Scientist: How does a small helical binder grip a site that mixes greasy side chains with backbone groups and a charged arginine? That is the problem posed by this SRPBCC family protein from Microbacterium.

The target sequence is: MPTRTLRNEFTLPVPARAVFDHVRDPRSYVGLSPLVIAVSDIEPLDGGFRYRAVERVPIVGRWTYDNPLRITLFGDGDGPFVVHGGVASNGGVHVDYRYDIADEGAGCRVVDVVTLHTPFGLTRFAASRARAVQQGRPAVLARRLVGD

The starting minibinder, 80 residues long, is: MRFTKDELAMILGALAYNLKDGESKEELEEINVTPDMIISEDTAEEIAELLQQLESDDEEIQRRSVRKILKLLKEEKKKQ

Backbone model:
């Protein structure tokens, strides 16, 4: 099964705990992934949650596909922090994700790592979409947490 | 082997992504292949082999693979 790892690193002018408390909440992911339209069935696990999401994927022309996702989310640490988990879909793509979040100067540093596991033929397609989501996240987090 | 509805949706997304020009994307759209389309086991096996070739770093192999998959989908659609 093909794999692809994507890494992004950025800073925000807020404490690491503020970012940690935000991204360890399943509801925060609506809009952090712009294609995610719904989050539901949030169930506690030891150290986190299991939940469902729906991702509306444009296919071709005006055709879309509502991609159901099954997600785990775990939060760790007392500074530095870790948020991690897995995303499974019925189309064969699986994602392992991890945020490392640490105080730095007057703000924090976030390292965002995503590892995709894809069926053959889907790697570039899935990676292109995941990269766009990953690249857009710092701006969304800044708007939410800094108030711009 | 057979493709599930969800697997076919993702395959169609990958094909659209790998078609670089608008005429080829219009061709995929004109076929009107939906995730509900039934694909024979023999055709699904051929598509699966071509999807392995689509992972190549060689753009010509990628292009040929995509075109062959489109042809197979067109032929399968005509059977319906």
């Amino acid at each position: 099964m093909p794999t692809r790892t994507l890494r992004n690193e950025f800073t925000l002018p807020v404490p690491a705990r503020a970012v940690f408390d935000h991204v360890r909440d399943p509801r925060s992911y609506v809009g952090l992934s712009p294609l995610v339209i719904a989050v539901s069935d949030i169930e506690p696990l030891d150290g986190g949650f299991r939940y469902r999401a729906v991702e509306r994927v444009p296919i071709v022309g005006r055709w879309t596909y509502d991609n159901p996702l099954r997600i785990t989310l775990f939060g760790d640490g007392d500074g530095p922090f870790v948020v991690h988990g897995g995303v499974a879909s019925n189309g064969g793509v699986h994602v392992d994700y991890r945020y490392d979040i640490a105080d730095e100067g007057a703000g924090c540093r976030v390292v965002d790592v995503v590892t995709l596991h894809t069926p053959f033929g889907l790697t570039r397609f899935a990676a292109s979409r995941a990269r766009a989501v990953q690249q857009g996240r710092p701006a969304v987090l800044a708007r939410r947490l800094v108030g711009d | 082997m057979r493709f599930t509805k969800d697997e076919l949706a993702m395959i169609l997304g990958a094909l659209a992504y790998n078609l670089k020009d608008g005429e080829s994307k219009e061709e995929l759209e004109e076929i009107n292949v939906t995730p509900d389309m039934i694909i024979s086991e023999d055709t699904a096996e051929e598509i699966a082999e071509l999807l392995q070739q689509l992972e190549s770093d060689d753009e010509e192999i990628q292009r040929r693979s995509v075109r062959k998959i489109l042809k197979l989908l067109k032929e399968e659609k005509k059977k319906q």

Colleague: Binder helices 1 and 2 meet the target around V60 and Y65, while helices 1, 3 and 4 meet its stretch from F120 to S128. All structures and outcomes here are computed, and none is confirmed by experiment.

Scientist: Would the binder substitutions N32R and Q62R be worth adopting?

Colleague: Yes, predicted binding improves, and this becomes the current lead. The contacts don't explain why. Position 32 loses a faint touch on target W63, R62 puts a like charge beside target R124, and binder L54 loses its backbone hydrogen bond to that arginine.

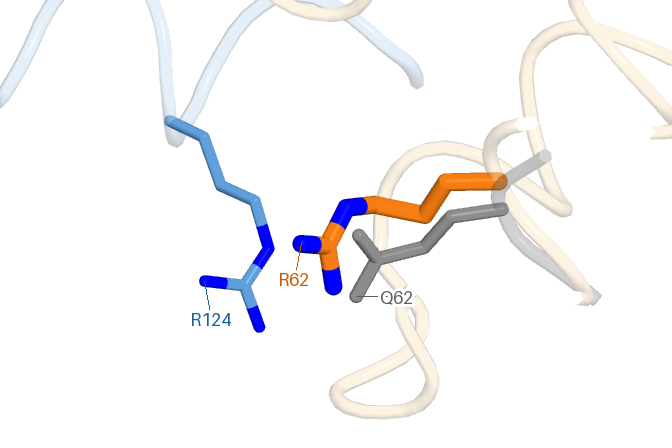
Q62R beside target R124, with the old side chain gray, the new one orange and the target blue. In every panel, a dashed line is a polar contact in that particular model; a bond that most other predictions lack is treated as absent in the text.

Scientist: Does binding rise after M10F and K25L?

Colleague: No, it is predicted to fall. In helix 1, F10 keeps methionine's contacts with target L122 and F125 but trades G91 for V93 and P119. Binder L51 loses its backbone hydrogen bond to target G121, so the rigid ring may shift the fit. Position 25 only grazes target V60 either way.

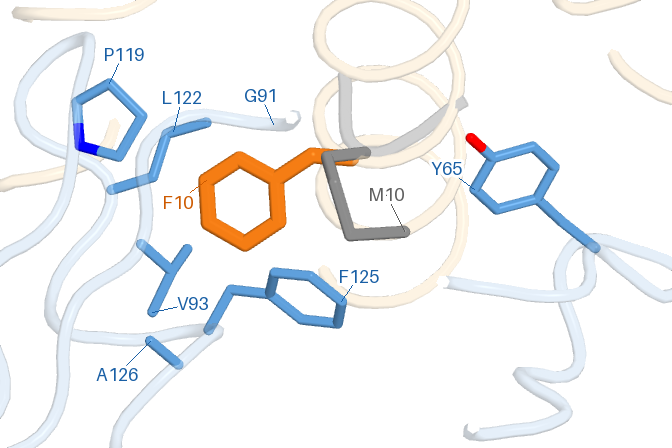
M10F among target G91, V93, P119, L122 and F125.

Scientist: Do A9I and E30A undermine the current lead?

Colleague: No, predicted binding keeps pace, and the lead stands. Where A9 meets only target Y65, isoleucine also reaches I59 and W63, but binder L51 leaves target G121, perhaps offsetting that. Position 30 has no stable contact in either form.

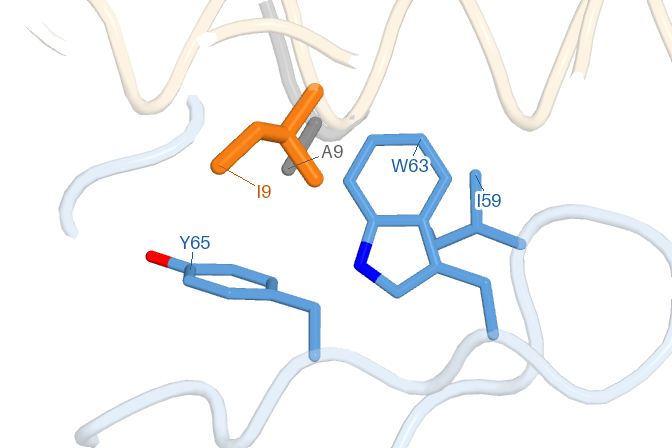
A9I with target I59, W63 and Y65.

Scientist: Do I11W and V33W do anything to binding?

Colleague: Yes, they weaken it greatly in the prediction. Like the residues they replace, W11 only brushes target L122 and W33 target W63, while hydrogen bonds to target N90 and G121 disappear. The rings seem to add bulk without useful packing.

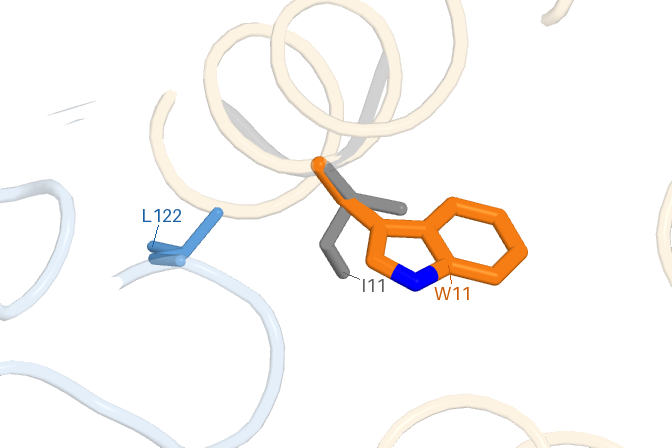
I11W near target L122.

Scientist: Suppose I say E29Y and P35I would impair recognition. True?

Colleague: Not true; modelled recognition stays steady, and the lead is unchanged. Y29 gives up glutamate's contact with target V60 and its hydrogen bond to the G61 backbone, suggesting these are dispensable. In the binder's loop, I35 rests on target W63 as proline does.

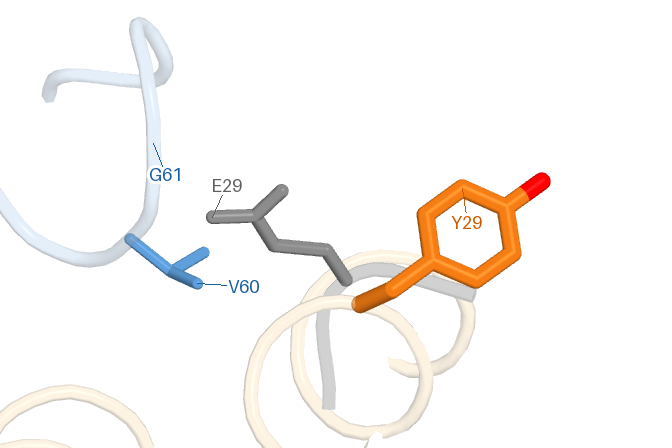
E29Y with target V60 and G61.

Scientist: Would you keep or drop a variant with G13Y and Q52Y?

Colleague: Drop it; predicted binding suffers badly. G13 skims target I59 and F125, whereas tyrosine reaches V57, F125 and R129. Binder D6 stops packing against target Y65, and binder Y17 against target R124, so the ring may wedge helix 1 out of place. Position 52 stays on target F120.

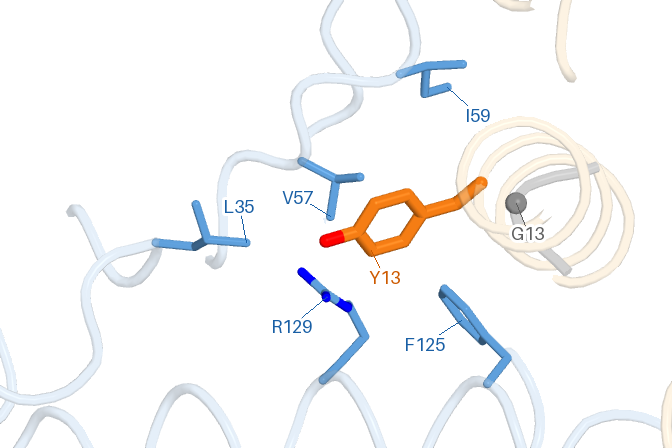
G13Y among target V57, I59, F125 and R129.

Scientist: Would L28V and L51V be worth keeping?

Colleague: No, computed binding declines. V28 still meets target V60 and V51 target G121, but the backbone hydrogen bond to G121 goes. Valine branches close to the main chain and suits helices less well than leucine, which may disturb that geometry.

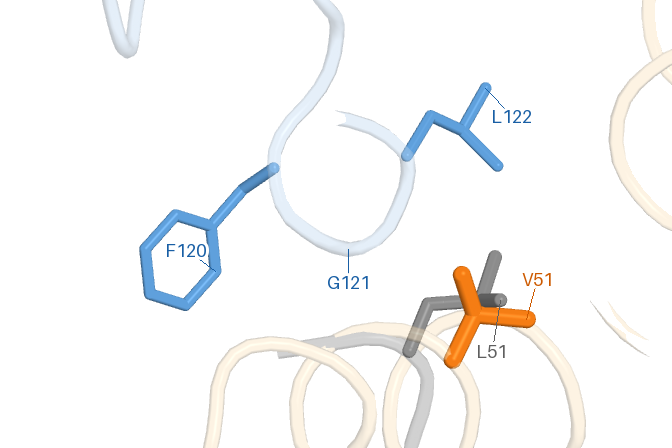
L51V beside target F120, G121 and L122.

Scientist: Does binding go up with L54M and E55D?

Colleague: No, it is expected to drop. E55 hydrogen-bonds to target T123 and the backbone of G121 through T123, at a helix start where a carboxylate suits exposed amides. Aspartate keeps those bonds and adds the R124 backbone, but M54 loosens leucine's contact with target G121, and binder S56 loses its bond to target R124. The shorter acid may gain its grip at its neighbours' expense.

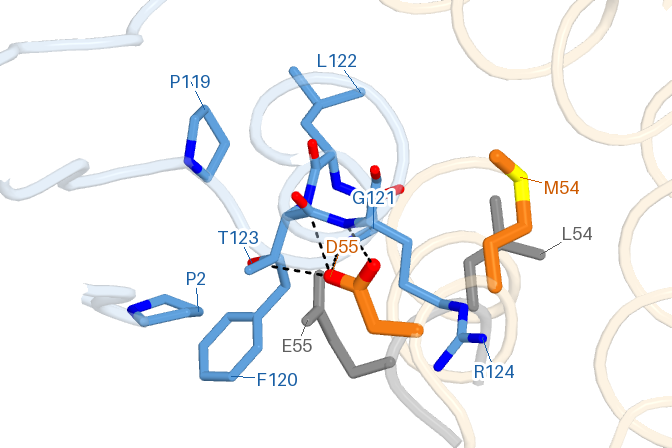
L54M and E55D along target F120 through R124.

Scientist: Would V33I and L54D undercut what the current lead does well?

Colleague: Yes, severely, by prediction. No reliable bound arrangement emerges, so the new contacts are unknown. In the lead, V33 hardly reaches target W63, while L54 lies against target G121. A charge at that packing position is a plausible cause, though not isolated.

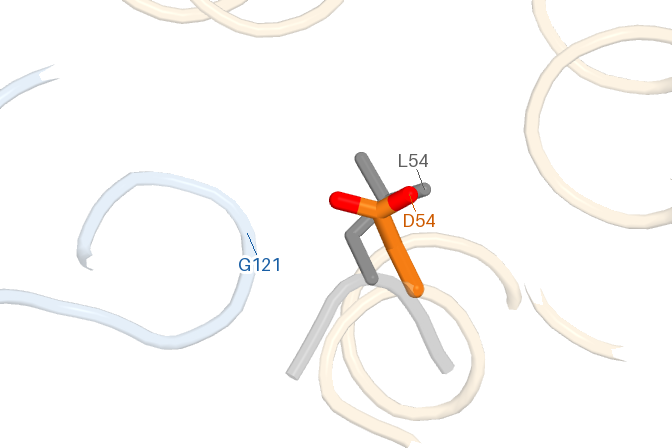
L54D with target G121.

Scientist: Do L12I and Q52K make any difference?

Colleague: Not really; they are predicted to be neutral and aren't carried forward. Position 12 swaps one hydrophobic partner, target W63, for another, I59. K52 keeps glutamine's contact with target F120, presumably through its hydrocarbon stem.

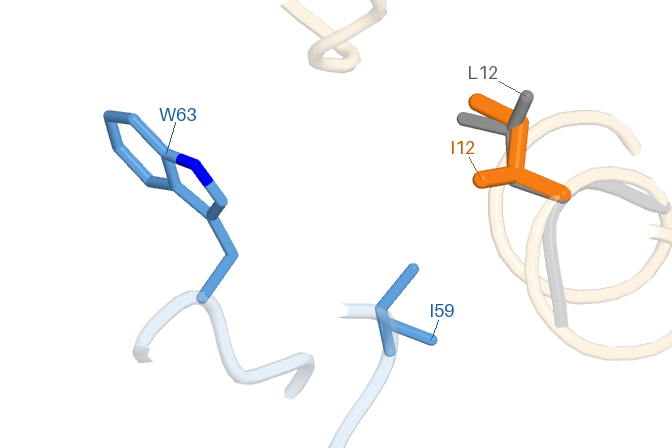
L12I with target I59 and W63.

Scientist: Is it true that M10N and A16I would impair recognition?

Colleague: True, modelled recognition is impaired. N10 hydrogen-bonds to the target G91 backbone and still meets L122, but lacks methionine's contact with F125. I16 adds target I59 to alanine's V60, while several hydrogen bonds elsewhere vanish. A short polar amide probably covers this greasy patch poorly.

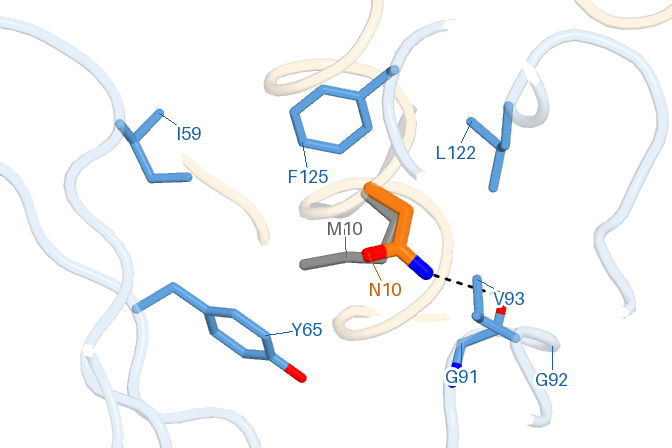
M10N among target G91, L122 and F125.

Scientist: T34M with E55S: keep or drop?

Colleague: Drop it; predicted binding falls steeply, and the binder has no dependable placement. T34 is marginal at target W63, whereas E55 bonds with target G121 through T123. Serine likely lacks the reach and charge for that role, though M34 could contribute.

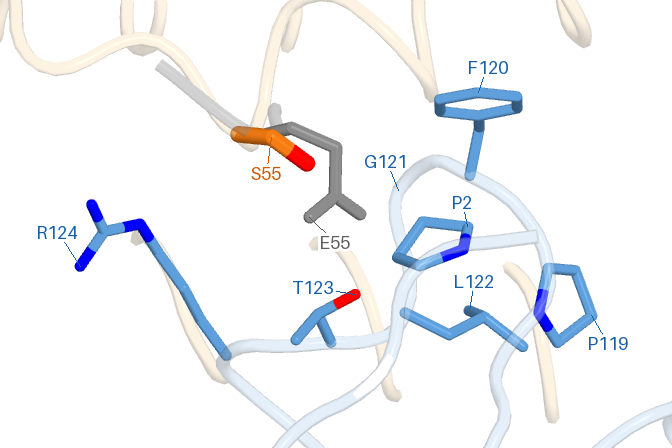
E55S, laid onto the earlier design's pose, near target F120 through R124.

Scientist: If this round brings N18E and P35V, are they worth keeping?

Colleague: Yes, predicted binding improves, making this the current lead. N18 has no lasting contact, but E18 forms a salt bridge with target R124. V35 retains proline's contact with target W63. Binder F3, E7 and I11 gather on target F120, although hydrogen bonds to target N90 and G121 go. The charge pairing is an attractive explanation, but neither substitution appears alone.

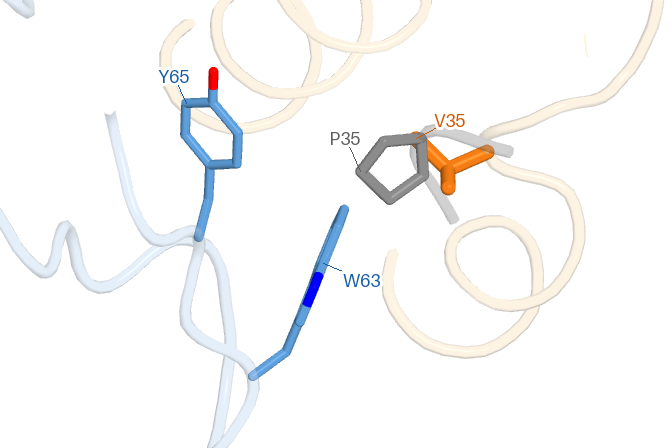
P35V beside target W63 and Y65.

Scientist: From there, does binding rise after D6E and E55D?

Colleague: No, the prediction has it falling. E6 still lies against target Y65 and N90 but loses aspartate's hydrogen bond to Y65. D55 keeps the bond to target T123 and adds one to G121, but leaves P2. Binder F3 and E7 also come off target F120. With the charges unchanged, length seems to matter.

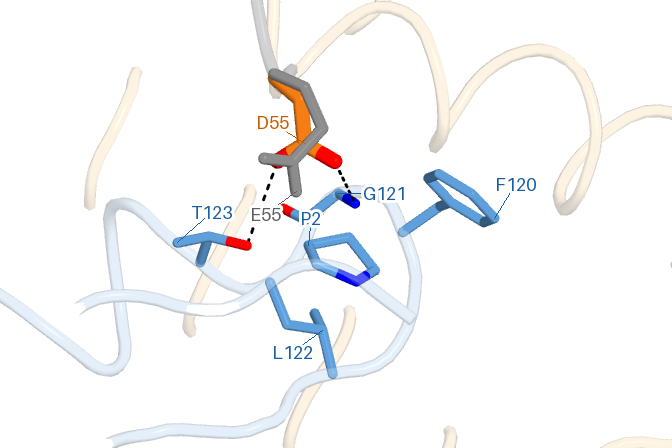
E55D with target P2, G121 and T123.

Scientist: Do E7W and V35I undermine the lead?

Colleague: Yes, computed binding is far weaker. E7 lies against target G91 and F120, but tryptophan finds no steady partner, and binder F3 and I11 lose F120 too. I35 keeps target W63 and is tolerated in an earlier round, so suspicion falls on W7.

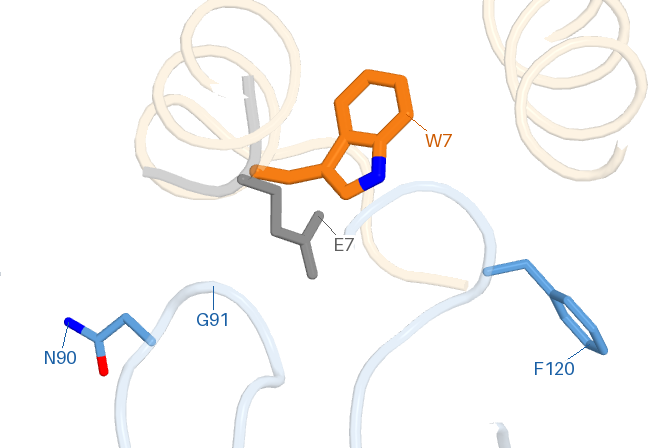
E7W near target N90, G91 and F120.

Scientist: Do Y17K and V35T affect binding at all?

Colleague: Yes, they are predicted to weaken it sharply. Y17 spans target R124, F125 and S128; lysine keeps only F125. Target R124 switches its salt bridge from binder E18 to D57, while T35 stays on target W63. Replacing a broad ring with a positive charge near arginine probably hurts.

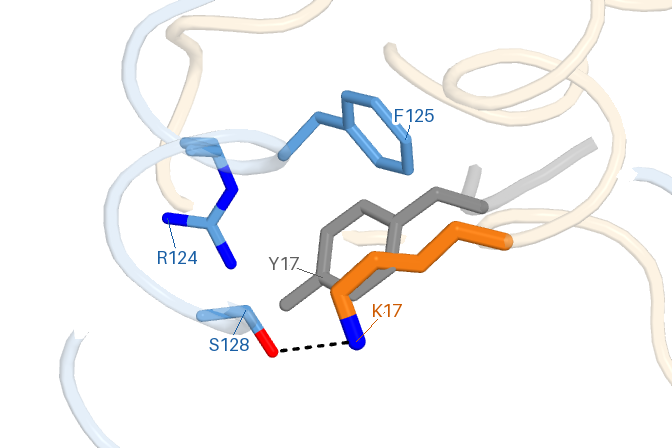
Y17K with target R124, F125 and S128.

Scientist: A9Y and E55L would impair recognition. True or false?

Colleague: True, and heavily so in the prediction, with no trustworthy bound structure. Tyrosine may be too large where A9 meets target Y65, and leucine's side chain cannot reproduce E55's hydrogen bond to target T123. Either could be responsible.

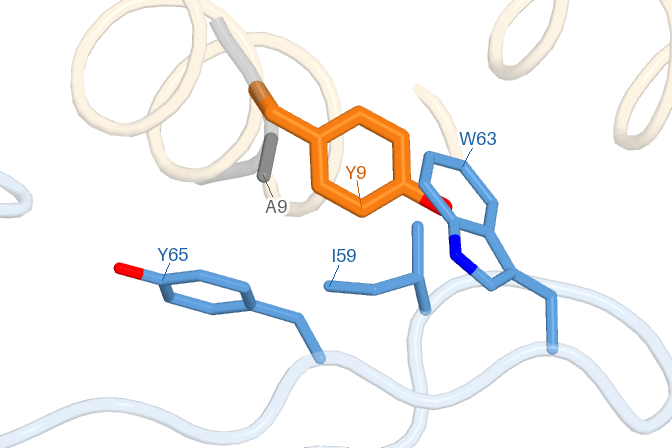
A9Y, laid onto the earlier design's pose, with target I59, W63 and Y65.

Scientist: Which design comes out best overall?

Colleague: The one carrying N18E, N32R, P35V and Q62R. It has a confidently modelled interface and is predicted to bind better than the start.

Its sequence is: MRFTKDELAMILGALAYELKDGESKEELEEIRVTVDMIISEDTAEEIAELLQQLESDDEEIRRRSVRKILKLLKEEKKKQ

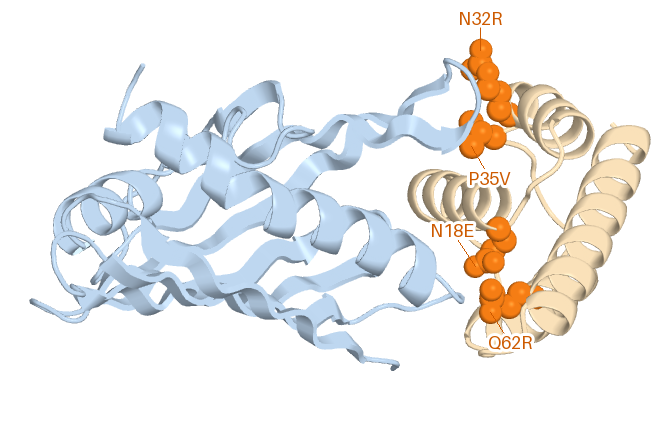
The final complex, with the target pale blue, the binder pale orange and side chains that differ from the start as orange spheres.

Scientist: So what does this target want from a binder?

Colleague: Since the substitutions come in pairs, each preference is an inference. The predictions favor a helix 1 with flexible, hydrophobic M10 on target L122 and F125, aromatic Y17 and acidic E18 at target R124, and D6 bonding to target Y65. Binder F3, E7 and I11 cover target F120, while binder L12, R32 and V35 meet target W63. In helix 3, they favor leucines at 51 and 54, and glutamate's full reach from 55 to target T123.

They disfavor variants with large rings at binder positions 7, 9, 10, 11 or 13, polar replacements at 10 or 54, lysine at 17, or a shorter or uncharged residue at 55. Extra contacts at one position often come with losses elsewhere, so judge the whole interface.